Q: The target is a ricin B lectin domain-containing protein from Pseudonocardiaceae: MFRSTARGAVMTALAAAALAAPAMTATATTDPGQHQIVPVHSGKCLDVLGANPGDDTNIVQSTCDGRVSQRFSAKSAGNDTWLILSEATLKCFQATPAGQEGGDVVQRTCDGSPVQRWRVEGEAAHGYQVVSGLTGLCLEVAYASPEDGAEVRQYPCHGQANQRFSFDGVPA

The starting nanobody, numbered sequentially like the target, is: DVQLQASGGGSVQAGGSLRLSCVASQNLASDAPMGWYRQVPGSQRERVALITNGLTFYAGSVEGRFTISRDNAKNSIYLQMNNLKPEDSAVYYCRAVDGRDYWGQGTQVTVSS

Predicted structure:
Amino acid sequence: MFRSTARGAVMTALAAAALAAPAMTATATTDPGQHQIVPVHSGKCLDVLGANPGDDTNIVQSTCDGRVSQRFSAKSAGNDTWLILSEATLKCFQATPAGQEGGDVVQRTCDGSPVQRWRVEGEAAHGYQVVSGLTGLCLEVAYASPEDGAEVRQYPCHGQANQRFSFDGVPA
Amino acid sequence: DVQLQASGGGSVQAGGSLRLSCVASQNLASDAPMGWYRQVPGSQRERVALITNGLTFYAGSVEGRFTISRDNAKNSIYLQMNNLKPEDSAVYYCRAVDGRDYWGQGTQVTVSS
Repeated sequence: MFRSTARGAVMTALAAAALAAPAMTATATTDPGQHQIVPVHSGKCLDVLGANPGDDTNIVQSTCDGRVSQRFSAKSAGNDTWLILSEATLKCFQATPAGQEGGDVVQRTCDGSPVQRWRVEGEAAHGYQVVSGLTGLCLEVAYASPEDGAEVRQYPCHGQANQRFSFDGVPA
Repeated sequence: DVQLQASGGGSVQAGGSLRLSCVASQNLASDAPMGWYRQVPGSQRERVALITNGLTFYAGSVEGRFTISRDNAKNSIYLQMNNLKPEDSAVYYCRAVDGRDYWGQGTQVTVSS
């Protein structure tokens, strides 16, 4: 798996491949467990706003405190894409409106559609980019805000720290 | 308030099969997520299988051996467990999320080597 279990797939030997395009890190179709998703710029946690169970509840960043609304898991959706699912509500990340630059990322009932499919690219050492399977836009904390409540959106990929995420494994 | 009742646990030899059932006391939304979790005493509860809107999710340790299914007419989900191993021994709990988070009281599965 590309996260806590599969990072050991570690292609250490292949690191010499220098300027290769970002390696596809998602490999096996198994559930990689639960994670906090941590933007590199802030060190905070992605969170379902207010732990609200409804569709279209925003994903935001919050100070990490271990609560279940800050726990997420991934399911392979084929073609090196993943559904990202809240453990609090069992709903999936998607951008809304679909296809729109700057669109908020929210949770919605999982349906496996392209707007709910994400590629996870890059390396753990630098934080991963999370790239929409529909639009090619990147998950980001808007404006690199350091604040609790900052919105998460899709935006053109630039690779700065507010578009880089660690997936920190937590016990189930 | 919805009550979930899990049943179907028991003792079985390694390589055997069991089928768990979980019945909700009231109708749940047909697309409400429902799933099975397991817990060994002293450990954290682990998600084993989830079904939502026809999609299924499995823990890697059970994929290919366990199958979750849903019968909305009976407000039930099931877990067919094949090729059981001693490490599958646990209390199995069902869960549903439909506006609130509902948990059953569990059913014991014991697999002898």

All structures and binding effects here are computed, and would take experiments to confirm.

How is binding affected by mutating the nanobody from N to L at position 53, L to D at 55 and Y to H at 58?

A: Very negatively, the predictions say. In the parent sequence, meaning the best design so far, N53 in CDR2 rests against target T109 and hydrogen-bonds to the backbone of target C110. L55 lies against target C110 and D111, while Y58 only grazes target D31. The variant has no reliable bound model. An aspartate beside target D111 may be repelled, but the three effects can't be separated.

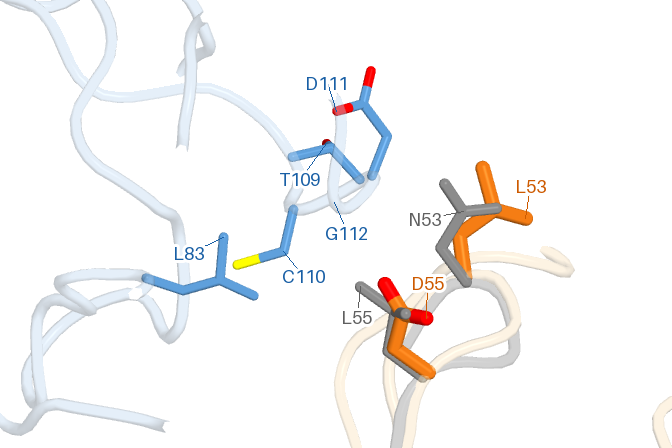
L to D at 55 and N to L at 53 are overlaid on the parent's pose, old side chains gray and new ones orange, with target T109, C110 and D111 in blue. Each close-up shows one of several predicted models, with close polar atoms joined by dashes; the discussion ignores those that don't recur across predictions.

Q: Pick the right word for binding with L to Q at position 55, R to E at 95 and G to Y at 99: stronger or weaker?

A: Weaker, by a large predicted margin. The parent's R95, in CDR3, hydrogen-bonds to the backbones of target E87 and A88 and leans on target L90, while G99 just brushes target P53. The variant can't be placed with confidence. Reversing a charge near E87 and making position 55 polar are both plausible costs.

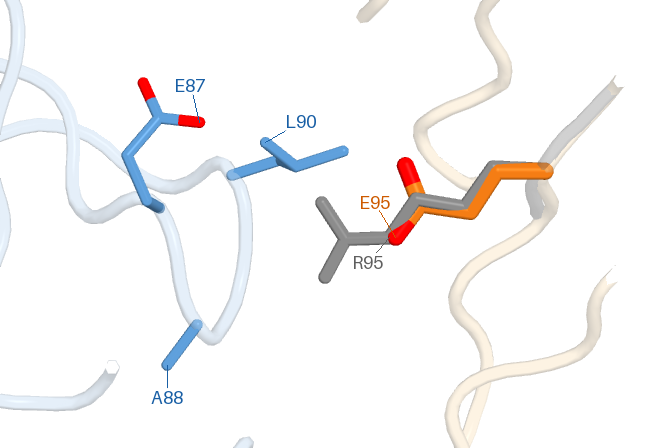
R to E at 95 is overlaid on the parent's pose, beside target E87, A88 and L90.

Q: Could T to I at position 52 with L to N at 55 weaken the interaction?

A: Yes, it likely weakens it greatly, and no dependable pose emerges. The parent's T52 hardly reaches target T109 and C110, whereas L55 sits against C110 and D111. Every polar replacement at 55 so far fares badly, suggesting a need for hydrophobic packing, though none comes alone.

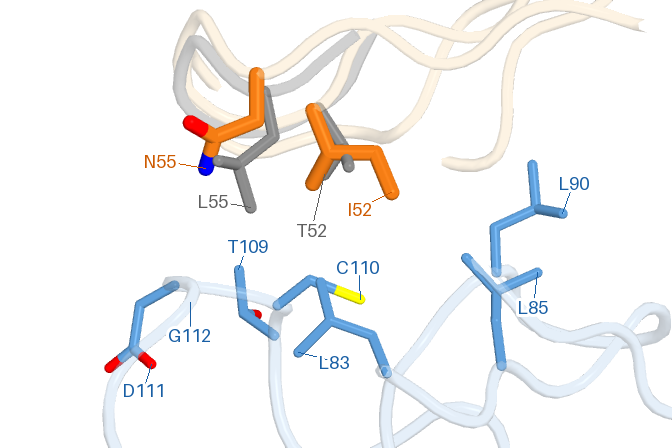
L to N at 55 and T to I at 52 are overlaid on the parent's pose, near target T109, C110 and D111.

Q: How is binding affected by V to L at position 97?

A: Positively, in the prediction. Valine contacts target T89 and L90, while the longer leucine keeps only T89. Elsewhere, binder D31 gains packing against target T109 and binder R47 against target E87, although binder F57 leaves target L83. The benefit may come from a small resettling of the interface. L97 joins the parent sequence.

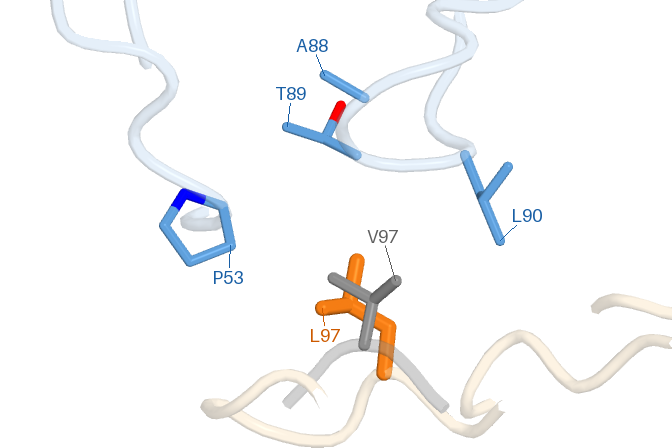
V to L at 97 is shown with target P53, A88, T89 and L90.

Q: Is binding stronger or weaker with L to I at position 55 and R to S at 95?

A: Much weaker, as computed, with no trustworthy pose. Serine is probably too short to keep R95's hydrogen bond to the target A88 backbone. Isoleucine preserves the hydrophobic character beside target C110 and D111, but this pair doesn't reveal its own effect.

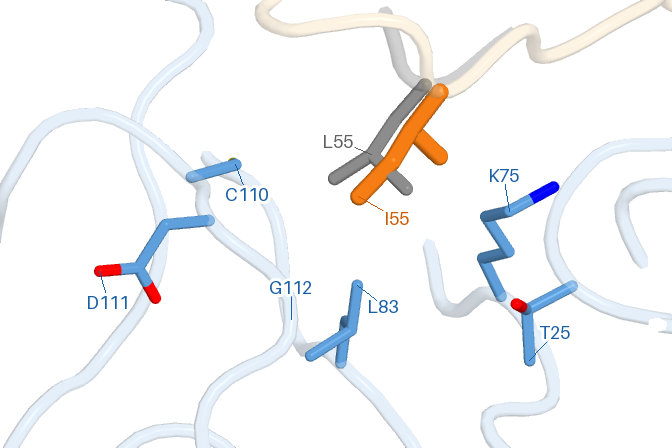
L to I at 55 is overlaid on the parent's pose, near target K75, L83, C110 and D111.

Q: Could Y to V at position 58 weaken the interaction?

A: Yes, it is predicted to. Neither residue holds a steady contact with the target, so the effect looks indirect. Binder F57 regains target L83, but binder R47 loses its packing against target E87, L50 against target L85, and T56 loses its backbone hydrogen bond to target K75. The tyrosine may help position these neighbors.

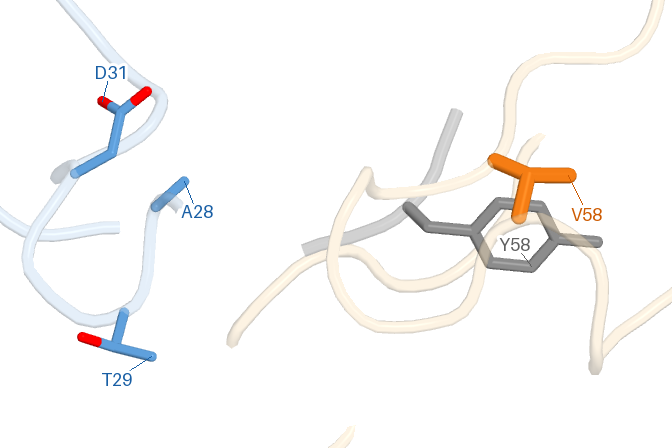
Y to V at 58 is shown with target A28, T29 and D31.

Q: What happens to binding with D to N at position 31, T to D at 52 and R to N at 95?

A: It is expected to fall sharply. In the parent, binder D31 meets target T109, T52 skims target T109 and C110, and R95 bonds to the target A88 backbone. The variant's placement is uncertain. Burying a charge at 52 or shortening residue 95 could each contribute.

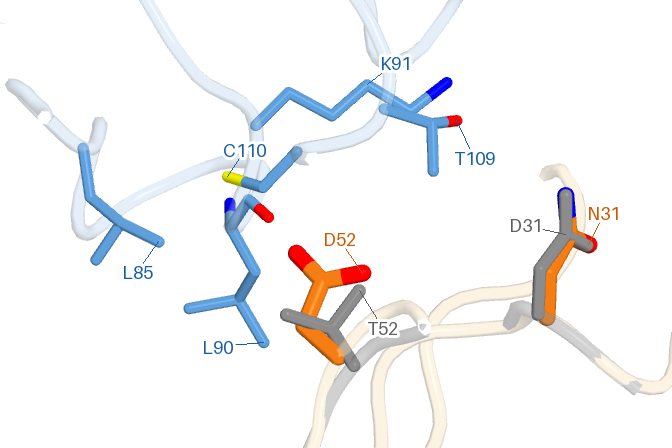
T to D at 52 and D to N at 31 are overlaid on the parent's pose, near target L90, T109 and C110.

Q: Stronger or weaker with P to A at position 33 and L to I at 55?

A: Stronger, by prediction. A33 touches target L90 as proline does. I55 keeps target C110 and D111 and adds K75 and L83, and binder T52 now settles against C110. Isoleucine's branching seems to suit this patch, although alanine may share the credit. This also casts suspicion on serine 95 in the earlier pairing with I55. Both mutations carry forward.

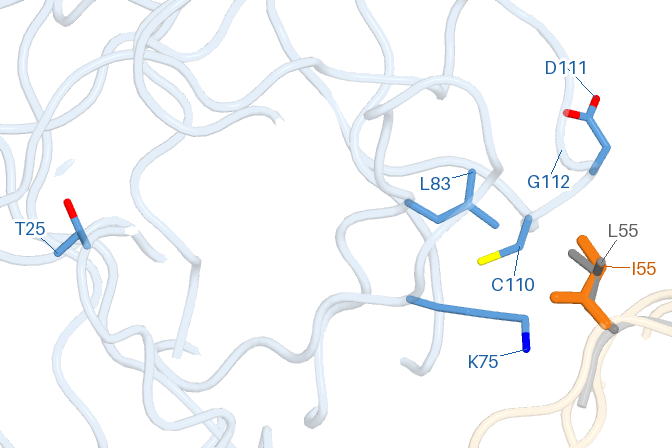
L to I at 55 is shown with target K75, L83, C110 and D111.

Q: Could T to V at position 56 with R to K at 95 weaken the interaction?

A: Yes, a large loss is predicted. V56 retains the hydrogen bond to target K75, which uses the binder's backbone. K95 loses arginine's bond to target A88 and only grazes target L90. Positive charge alone may not replace arginine's reach and hydrogen bonding, though valine could also cost something.

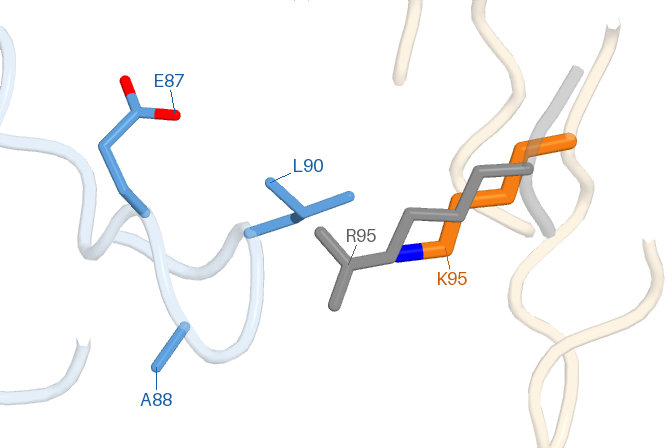
R to K at 95 is shown with target E87, A88 and L90.

Q: How does T to V at position 52 affect binding?

A: Positively, as modelled. Both residues lie against target C110, so the contacts don't explain the gain. Valine swaps a hydroxyl for a methyl at nearly the same size, which may be easier to bury beside a nonpolar cysteine. V52 enters the parent sequence.

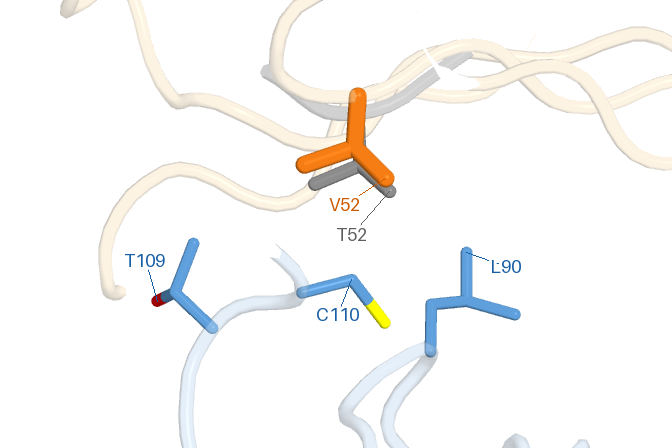
T to V at 52 is shown with target L90, T109 and C110.

Q: Which word fits binding with R to E at position 95 alone: stronger or weaker?

A: Weaker, and the predicted drop is large. In this parent R95 only brushes target E87, A88 and L90, yet the glutamate variant has no credible pose. Repulsion from E87 may contribute. Since variants with serine, asparagine and lysine also fare poorly, arginine's shape may matter too.

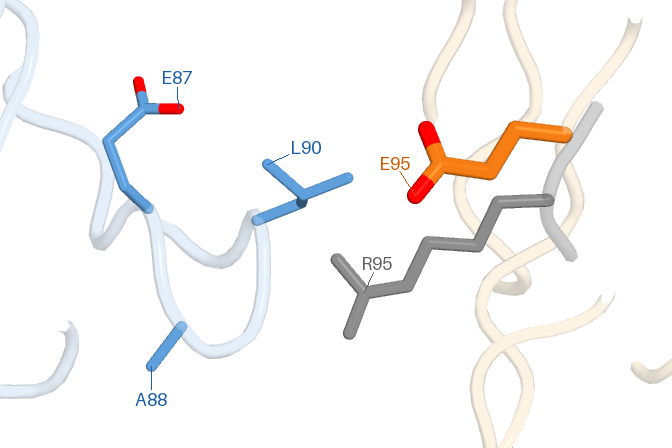
R to E at 95 is shown with target E87, A88 and L90.

Q: Might V to L at position 52 with L to P at 97 weaken the interaction?

A: Yes, it should weaken it severely, and the modelled pose is unreliable. The parent's V52 meets target C110, and L97 now covers target T89 and L90. Leucine may crowd position 52, as isoleucine may in the earlier variant, while proline could distort CDR3.

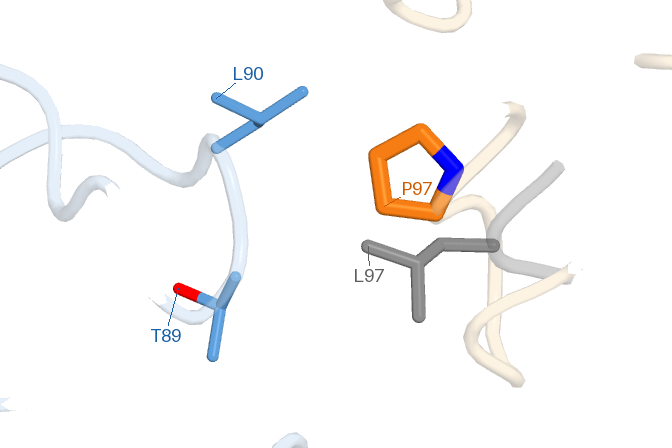
L to P at 97 is shown with target T89 and L90.

Q: How is binding affected by I to Y at position 55?

A: Very negatively, by prediction. Isoleucine fits among target K75, L83, C110 and D111, whereas tyrosine yields no convincing bound arrangement. Its large, polar-tipped ring probably doesn't fit a site that seems to prefer a medium aliphatic side chain.

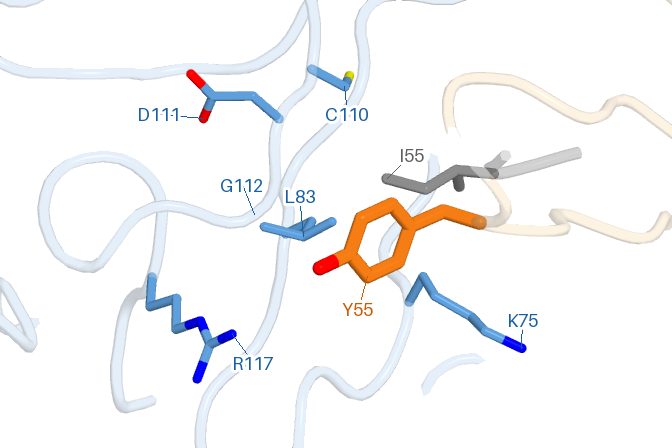
I to Y at 55 is shown with target K75, L83, C110 and D111.

Q: Stronger or weaker with L to K at position 50, N to R at 53 and L to A at 97?

A: Far weaker, as computed, and without a secure pose. In the parent, L50 contacts target L85 and L90, N53 bonds to the target C110 backbone, and L97 rests on target T89 and L90. A charge against two leucines, a bulky replacement for asparagine and a smaller residue 97 could each hurt.

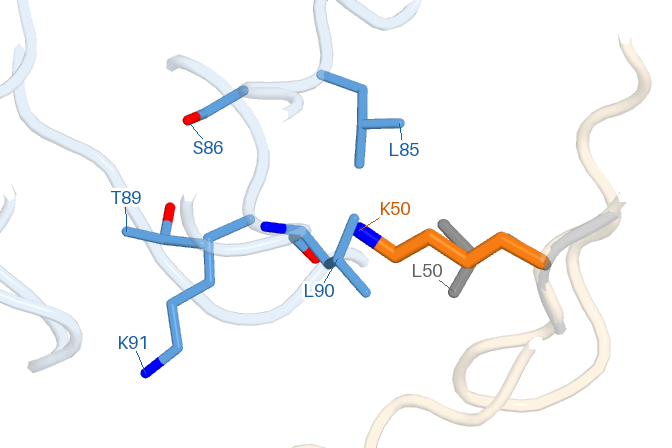
L to K at 50 is overlaid on the parent's pose, near target L85 and L90.

Q: Could A to P at position 29, L to I at 50 and G to A at 99 weaken the interaction?

A: Unlikely; they are predicted to strengthen it. I50 keeps target L90 but gives up L85, and positions 29 and 99 make no lasting target contact before or after. The contacts leave the gain unexplained, although proline and alanine might stiffen CDR1 and CDR3. All three are kept.

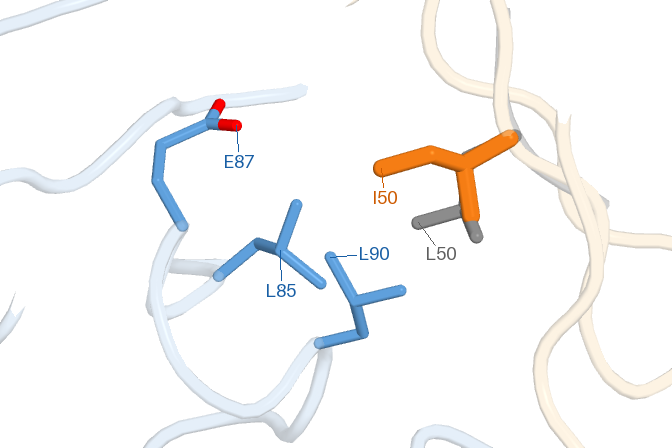
L to I at 50 is shown with target L85, E87 and L90.

Q: Which design comes out best overall?

A: That last variant, with a confidently modelled interface and far better predicted binding than the start. It carries P29, A33, I50, V52, I55, L97 and A99: DVQLQASGGGSVQAGGSLRLSCVASQNLPSDAAMGWYRQVPGSQRERVAIIVNGITFYAGSVEGRFTISRDNAKNSIYLQMNNLKPEDSAVYYCRALDARDYWGQGTQVTVSS

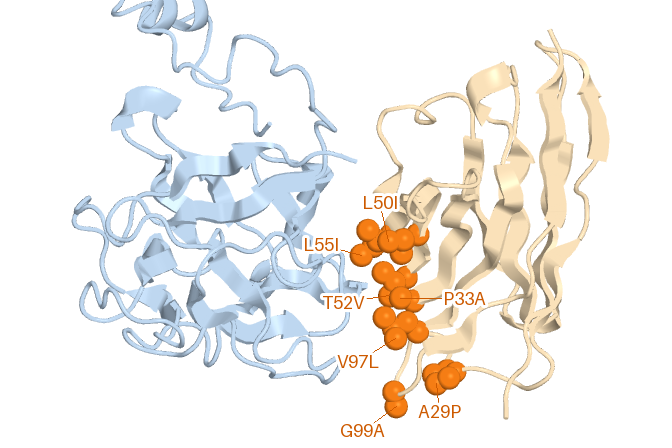
The final complex shows the target in pale blue and the binder in pale orange, with side chains that differ from the start as orange spheres.

Q: What does this target want from a binder?

A: The predictions favor small to medium aliphatic side chains: A33, I50 and L97 around target L90, V52 against target C110, and I55 among target K75, L83, C110 and D111. Binder F57 adds aromatic packing on target K75 and L85, and binder D31 rests on target T109.

Polar contacts complete the site. Framework R47 forms a salt bridge with target E87 and a hydrogen bond with target S73, N53 bonds to the target C110 backbone, and the T56 backbone bonds to target K75.

The predictions also favor keeping binder R95 and Y58, despite their scant direct contact. They argue against glutamate at 95 and tyrosine at 55. Less certainly, because these mutations come in combinations, they disfavor polar residues at 55, charge at 50 or 52, extra bulk at 52 or 53, and proline or alanine at 97.